A nanobody against a bacterial molybdenum cofactor cytidylyltransferase

The nanobody covers an exposed β-strand of bacterial molybdenum cofactor cytidylyltransferase, together with the loop that follows it and part of a neighbouring helix. All structures and outcomes here are computed predictions, with no experiment behind them.

Target: MASVSAVLLAAGESSRMGEPKALLLWQGRPLIQYQIASLADAGAEETVVVLGAQAHRLAPYVRGPGRLTVIINPLWPQGKTTSIVLGLREVSRQASGILVLAVDQPRPPSVLRPLLEAHERQAPLLVLPVYQGRRGHPPLFHRALLPELLEIREESKGLHAVVEGHRSETVEIPVDNPIVLVDLNTPEDYQEARRRFGA

Starting nanobody: QVQLQESGGGLVQPGGSLRLSCAASGSNFEDYDFGWYRQAPGKQREQVATIEADLSTNYADSVKGRFTISRDNAKNTVYLQMNSLKPEDTAVYYCNADREPNPFLTVKSWGQGTQVTVSS

The two are predicted to dock like this:
């Protein structure tokens, strides 16, 4: 029986205007809450939220539907990889798939749900969304990759290395929404994405 | 939520003893379950010992009879007394705290770790 756990990464020092990126508004809600709701609506059985640099400030805002685990990663200065690994260790042992999403990559349920459906149907080692031939985020990993995922390191390109190493086992899901390519790295990215996606 | 800081690690000879401390800052210390975990180079992190808010304890088979976990709610500190240390106990030791404020939310905190090295 398929069961997808989500890991939501919110451990970085993303403050640009005196406020963490995770608290910027997206469709009227703090971005972290939007993402939690989107993951639950798409069918994730649980969401493991990894906090770090801004943990004290963000923890009160970690709210939403579904089962939530909040993890505070003290090793966040050593790189994103430490947050990913810590989150992966905390997913349910019943999970057949693990979806890894960054808080600064807003994704609506309409983009996420097809990924979960592909996992339920085919159980491939890896599922990715694709917009017009371009691979986007988030990846959904089969639990069989968990031993490899737990060994990722910053110096070996982290999660990217696992994705590239399994290109031939990846099911690509066409999605007619360019948001799968969007990261909110700068204030300019955020303002443009808000205009473009009506957030 | 609590922030955790481990201390008490170091270099010790086989057969020796160390006591690790995990100081917790923040509120509601008495409501948390705590644990000690360890990770040796190239190995998976493993549970060593846990102590629940109700004081129930559990130990990994490899440390039973040698290690004792305890908590002092007045000092907001969790301890791991490690006796009869072996080279196999060499690892980074991490403190962990878990709390469930409601049935749909679990809060977990990890410390940064303290190195224990057992060698002659």
């Amino acid at each position: 029986m398929a069961s997808v756990s989500a890991v939501l990464l919110a451990a970085g020092e993303s403050s640009r205007m005196g406020e963490p990126k995770a608290l910027l508004l997206w469709q009227g809600r703090p971005l972290i809450q939007y993402q939690i709701a989107s993951l639950a609506d798409a069918g994730a059985e649980e969401t493991v939220v990894v906090l770090g640099a801004q943990a004290h400030r963000l923890a009160p805002y970690v709210r939403g539907p579904g089962r939530l685990t909040v993890i505070i990663n003290p090793l966040w200065p050593q790189g994103k990889t430490t947050s990913i690994v810590l989150g992966l260790r905390e997913v349910s042992r019943q999970a057949s798939g693990i979806l890894v999403l960054a808080v600064d990559q807003p994704r609506p349920p309409s983009v996420l749900r097809p990924l979960l459906e592909a996992h339920e149907r085919q159980a491939p080692l890896l599922v990715l969304p694709v917009y017009q031939g371009r691979r986007g985020h988030p990846p959904l990993f089969h639990r069989a990759l968990l031993p490899e995922l737990l060994e990722i390191r910053e110096e070996s390109k982290g999660l990217h290395a696992v994705v590239e190493g399994h290109r031939s086992e990846t099911v690509e899901i066409p999605v007619d929404n360019p948001i799968v390519l969007v990261d909110l790295n700068t204030p300019e990215d955020y303002q443009e994405a808000r205009r473009r996606f009506g957030a | 939520q609590v922030q955790l800081q481990e201390s008490g690690g170091g270099l010790v000879q086989p057969g020796g003893s160390l006591r690790l401390s995990c100081a917790a800052s923040g509120s509601n210390f008495e409501d948390y379950d705590f644990g000690w975990y360890r990770q040796a180079p190239g190995k998976q992190r493993e549970q060593v010992a846990t102590i629940e808010a109700d004081l129930s304890t559990n130990y990994a088979d490899s440390v039973k009879g040698r290690f004792t976990i305890s908590r002092d709610n007045a000092k907001n500190t969790v301890y791991l007394q490690m006796n009869s240390l072996k080279p196999e106990d060499t690892a980074v030791y991490y403190c962990n705290a878990d709390r469930e404020p409601n049935p749909f939310l679990t809060v977990k905190s990890w410390g940064q770790g303290t190195q224990v090295t057992v060698s002659s």

Numbering is sequential along each chain and follows no antibody scheme. The binder's CDR3 lies alongside the target strand, with Phe104, Thr106 and Lys108 making backbone hydrogen bonds to target Leu68, Val70 and Ile72. Binder Leu105 rests on Leu68, Lys108 forms a salt bridge with target Glu90, and framework Trp110 covers target Pro74 and Leu86. Each design is compared with the reference, the best design so far.

1. Substituting serine 109 to valine in CDR3 makes the modelled interaction stronger. Serine only grazes target Ile72, whereas valine packs against it, and binder Trp110 gains a backbone hydrogen bond to the same residue. A branched, nonpolar side chain probably suits both that hydrophobic neighbour and an extended backbone. This design becomes the reference.

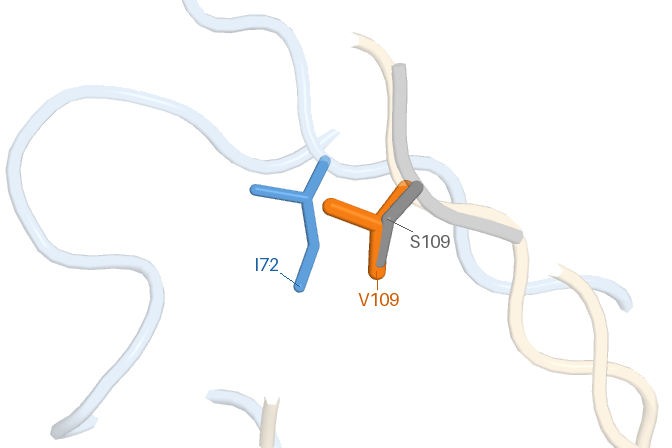
Serine 109 to valine beside target Ile72, with the old side chain gray, the new one orange and target residues blue. Each close-up shows one of several predicted models, with close polar atoms joined by dashes; the text follows the consensus of the predictions, so the two can differ.

2. With leucine 105 to valine and lysine 108 to asparagine, the design ranks far lower. No reliable binding mode emerges. Valine has less reach toward target Leu68, and neutral asparagine cannot keep the salt bridge to Glu90, but either substitution could be responsible.

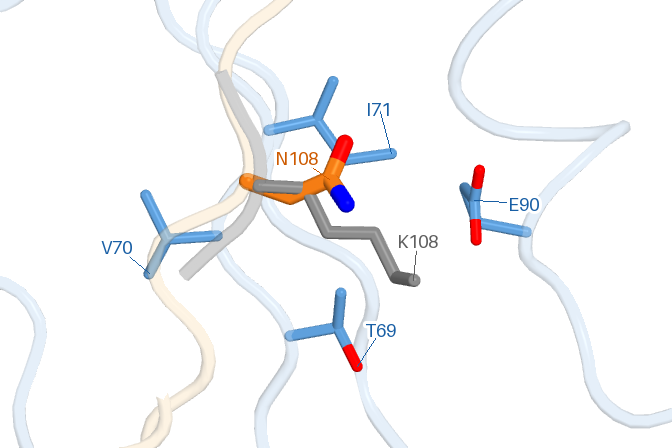
Lysine 108 to asparagine, overlaid on the reference pose, with target Thr69, Val70, Ile71 and Glu90.

3. Aspartate 98 to serine and valine 107 to isoleucine, both in CDR3, are together predicted to stabilize the complex. The contacts do not show why: position 98 has no lasting contact with the target before or after, and isoleucine only brushes target Val70, as valine does. Both substitutions enter the reference.

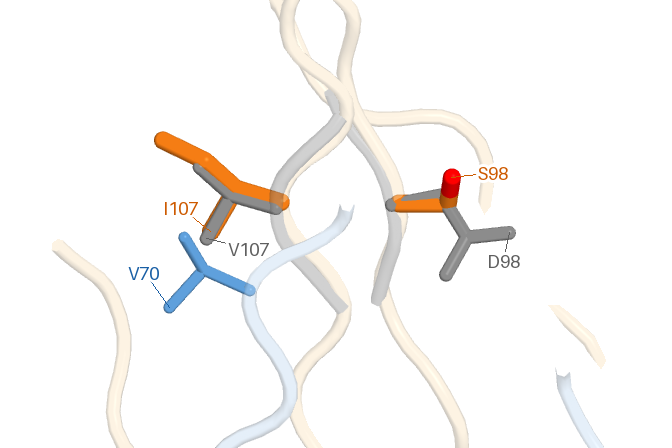
Valine 107 to isoleucine and aspartate 98 to serine, with target Val70.

4. Leucine 105 to lysine is predicted to destabilize the complex severely. Leucine packs against target Leu68, while the lysine variant cannot be placed with confidence. This reference may depend on that nonpolar contact, for which a charged, flexible side chain is a poor substitute.

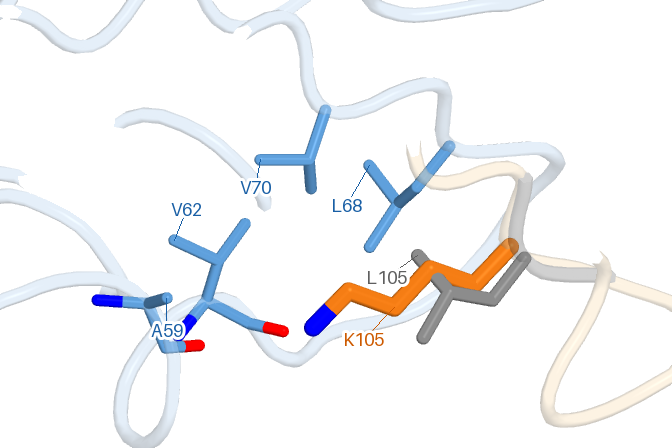
Leucine 105 to lysine, overlaid on the reference pose, with target Ala59, Val62, Leu68 and Val70.

5. Combining proline 101 to leucine with leucine 105 to lysine also ranks far lower. Binder Pro101 has no persistent target contact, and replacing it does not restore a credible pose. The lysine alone is enough to account for the result.

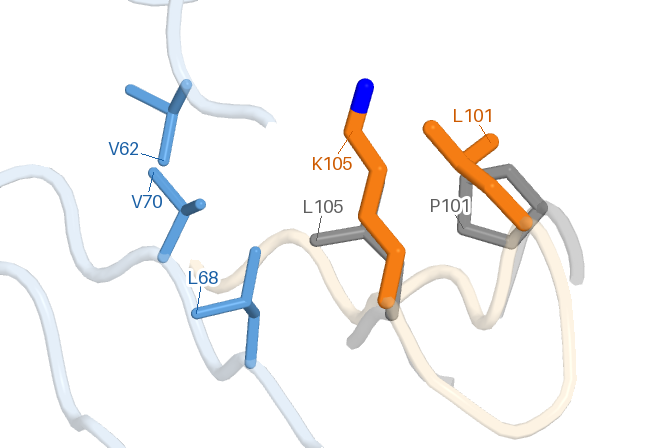
Leucine 105 to lysine and proline 101 to leucine, overlaid on the reference pose, with target Val62, Leu68 and Val70.

6. Serine 56 to alanine, phenylalanine 104 to methionine and leucine 105 to lysine make the modelled interaction much weaker. In the reference, Ser56 of CDR2 does not engage the target, and Phe104 holds target Leu68 through the backbone. The variant's placement is uncertain, and the lysine masks whatever the other substitutions do.

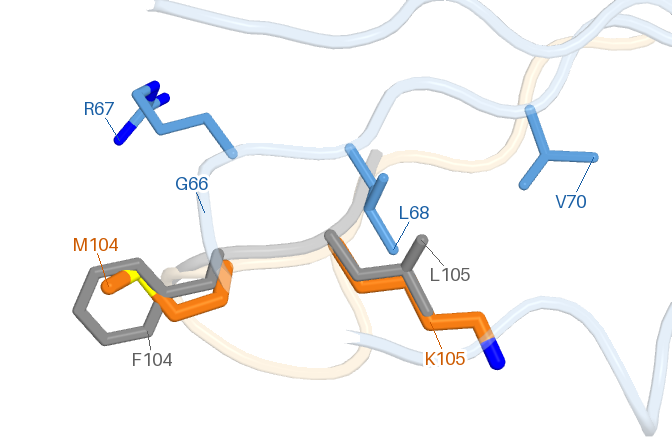
Phenylalanine 104 to methionine and leucine 105 to lysine, overlaid on the reference pose, with target Gly66, Arg67, Leu68 and Val70.

7. Glutamate 100 to arginine, paired with leucine 105 to lysine, ranks far below the reference. Binder Glu100 makes no stable target contact, and reversing its charge does not appear to compensate for losing the leucine against target Leu68. Again the pose is unresolved.

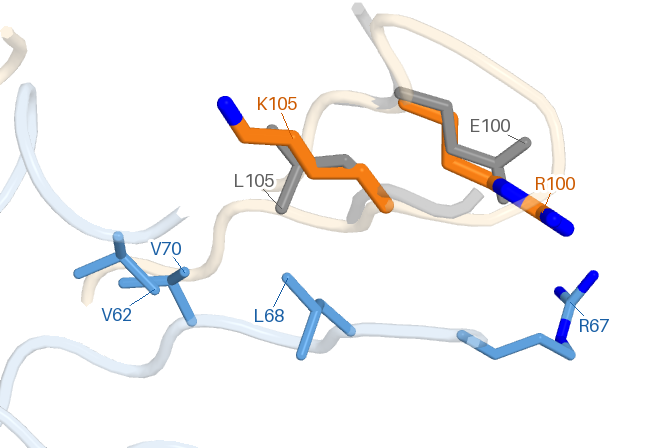
Leucine 105 to lysine and glutamate 100 to arginine, overlaid on the reference pose, with target Val62, Arg67, Leu68 and Val70.

8. Asparagine 28 to glycine in CDR1 leaves the ranking essentially unchanged. Neither residue engages the target, which fits a position with little part in this interface. The reference keeps its asparagine.

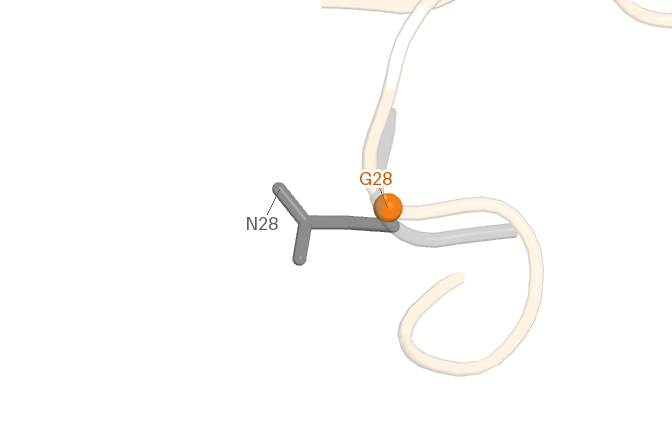
Asparagine 28 to glycine, with no target residue close enough to draw.

9. The modelled interaction gets weaker with aspartate 31 to leucine and aspartate 33 to serine. These CDR1 positions have no sustained target contact in either design, so the interface offers no direct explanation. Removing the negative charges might alter the loop's shape or the binder's electrostatics.

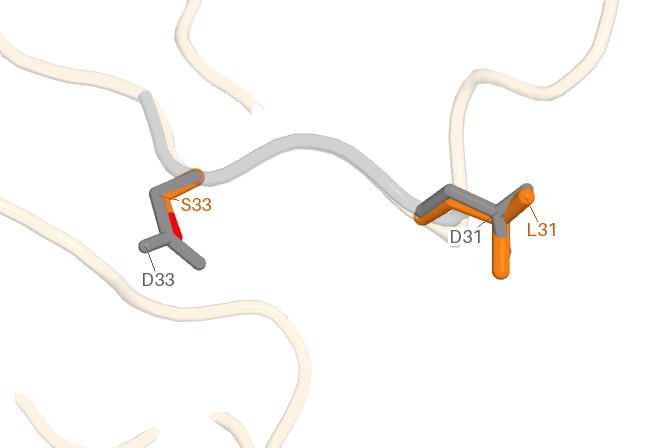
Aspartate 31 to leucine and aspartate 33 to serine, with no target residue near enough to show.

10. Proline 103 to serine, threonine 106 to lysine and lysine 108 to tyrosine are predicted to destabilize the complex greatly. In the reference, the Pro103 backbone hydrogen-bonds to target Arg67, Thr106 lies against Thr69, and Lys108 pairs with Glu90. The variant has no dependable pose. Loss of the salt bridge or of proline's rigidity is a plausible cause, but neither is isolated.

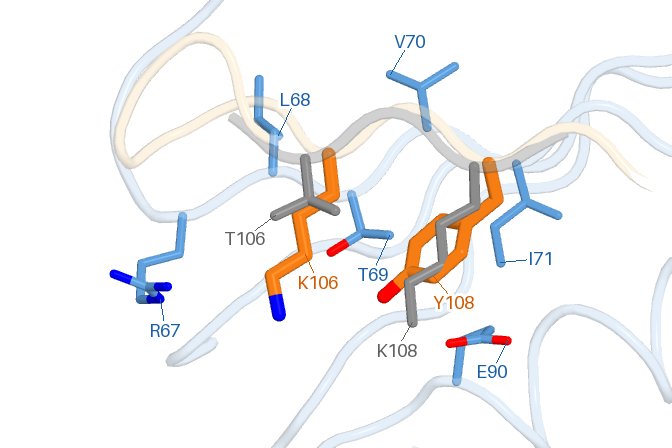
Lysine 108 to tyrosine and threonine 106 to lysine, overlaid on the reference pose, with target Arg67, Leu68, Thr69, Val70, Ile71 and Glu90.

11. Leucine 105 to methionine ranks about level with the reference. Methionine packs against target Leu68 just as leucine does, suggesting that another sizeable nonpolar side chain can do the same job. Leucine is retained.

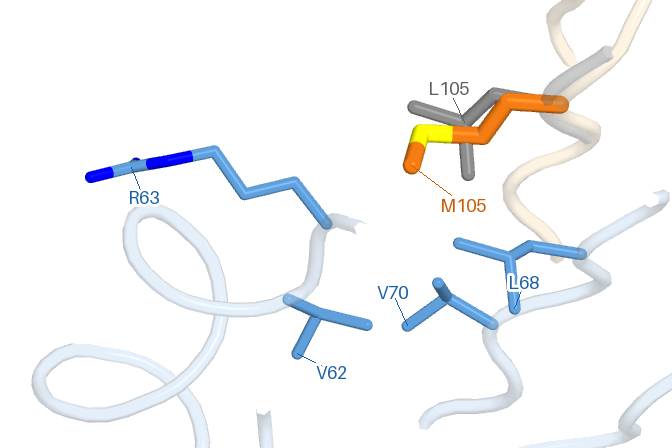
Leucine 105 to methionine, with target Val62, Arg63, Leu68 and Val70.

12. The design with proline 103 to leucine, threonine 106 to valine and lysine 108 to arginine ranks lower. Valine preserves threonine's contacts. Arginine keeps the backbone hydrogen bonds and the salt bridge to target Glu90, but packs on Ile71 instead of Thr69 and Glu90. Leucine loses proline's hydrogen bond to target Arg67 and scarcely reaches it. Either that loss or the shifted packing could explain the drop.

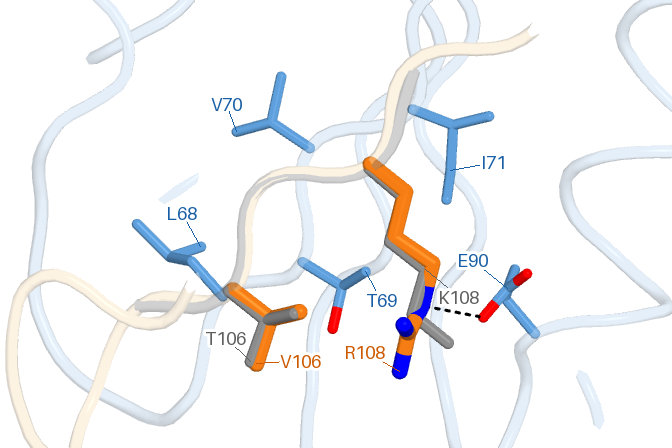
Lysine 108 to arginine and threonine 106 to valine, with target Leu68, Thr69, Val70, Ile71 and Glu90.

13. For leucine 105 to aspartate, the modelled interaction is far weaker. No convincing pose is found. A short carboxylate is probably unable to replace leucine's packing on target Leu68, and would be costly to bury there.

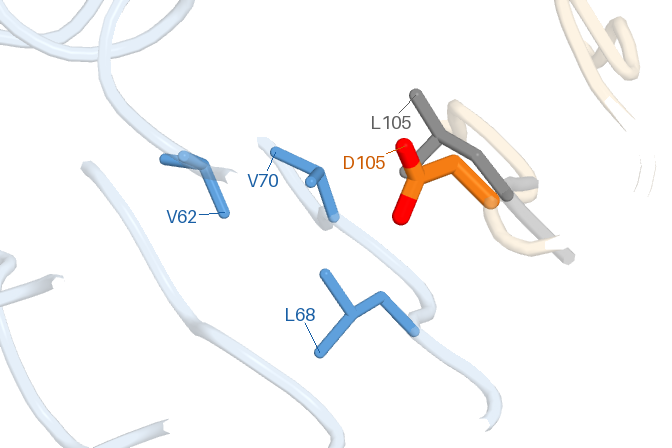
Leucine 105 to aspartate, overlaid on the reference pose, with target Val62, Leu68 and Val70.

14. With glutamate 100 to arginine, phenylalanine 104 to methionine and threonine 106 to lysine, the design ranks higher. Methionine keeps the backbone bond to target Leu68 and adds packing on Gly66 and Arg67, perhaps because its flexible chain fits that loop. Lysine retains threonine's backbone bonds and contact with Thr69, while position 100 still has no regular target contact. Binder Tyr94 also comes to rest on target Leu75. No substitution can be credited alone, and all three join the reference.

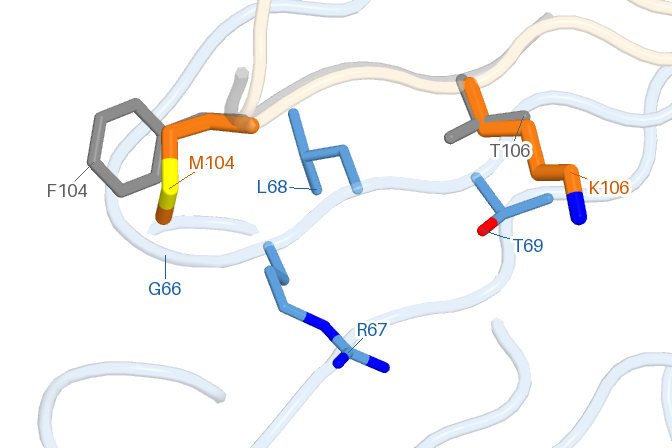
Threonine 106 to lysine and phenylalanine 104 to methionine, with target Gly66, Arg67, Leu68 and Thr69.

15. Isoleucine 107 to threonine is predicted to destabilize the complex. Both residues touch target Val70 only lightly, but binder Arg45 loses its packing against target Arg89. The larger, nonpolar isoleucine may help indirectly, by supporting the position of CDR3 and the framework.

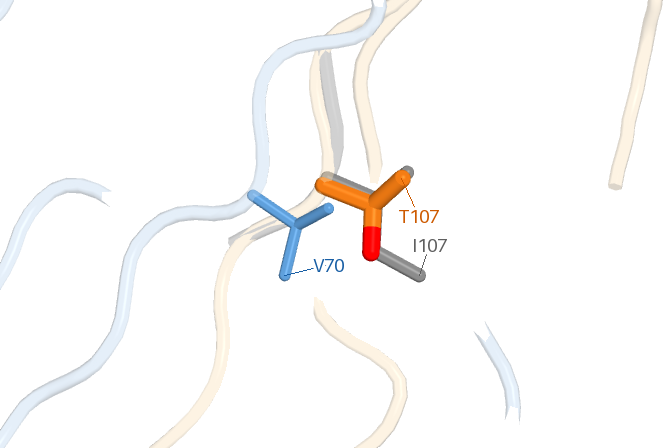
Isoleucine 107 to threonine, with target Val70.

16. Leucine 105 to lysine, on the current reference, ranks about the same. Lysine gives up the packing on target Leu68 but hydrogen-bonds to the backbone of Val62, and binder Tyr94 loses its contact with Leu75. The contrast with design 4 suggests that the substitutions of design 14 anchor the loop well enough for lysine to find another partner. The reference is unchanged.

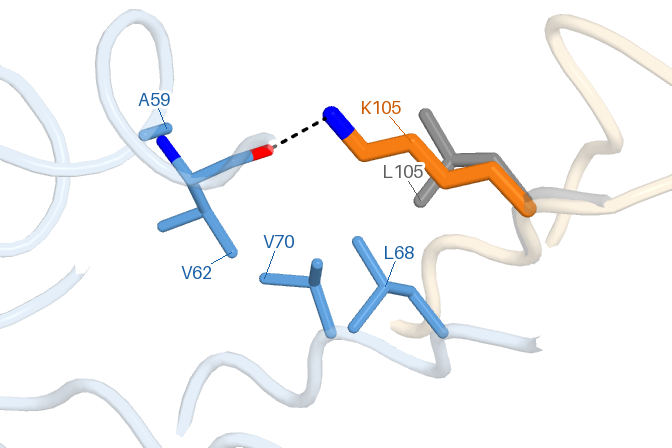
Leucine 105 to lysine, with target Ala59, Val62, Leu68 and Val70.

The best overall is design 14, which ranks far above the start and has a confidently predicted interface. It carries Ser98, Arg100, Met104, Lys106, Ile107 and Val109.

Final nanobody: QVQLQESGGGLVQPGGSLRLSCAASGSNFEDYDFGWYRQAPGKQREQVATIEADLSTNYADSVKGRFTISRDNAKNTVYLQMNSLKPEDTAVYYCNASRRPNPMLKIKVWGQGTQVTVSS

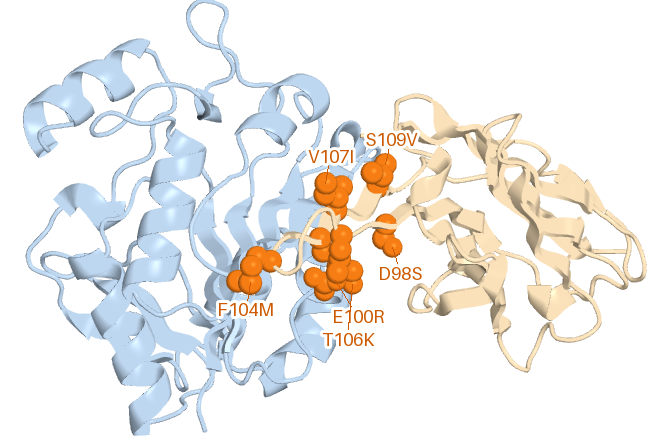
The final complex, with the target pale blue, the binder pale orange and side chains that differ from the start as orange spheres.

For this target, the predictions favor an extended segment, binder positions 104 to 110, that pairs its backbone with target Leu68, Val70 and Ile72. Along it they favor leucine or methionine at 105 against Leu68, nonpolar isoleucine at 107, lysine at 108 facing Glu90, and valine at 109 on Ile72. Position 106 keeps its backbone bonds as threonine, valine or lysine, and methionine at 104 adds packing as part of a favorable combination. Framework Tyr94, Trp110 and Gln112 cover the patch formed by target Pro74, Leu75 and Leu86, while Gln44 reaches Leu150 and Glu151.

The predictions argue against aspartate at 105 and threonine at 107, and lysine at 105 is tolerated only in the final background. Designs that remove the positive charge at 108, replace Pro103 or drop the CDR1 aspartates also rank lower, though those substitutions are seen only in combination.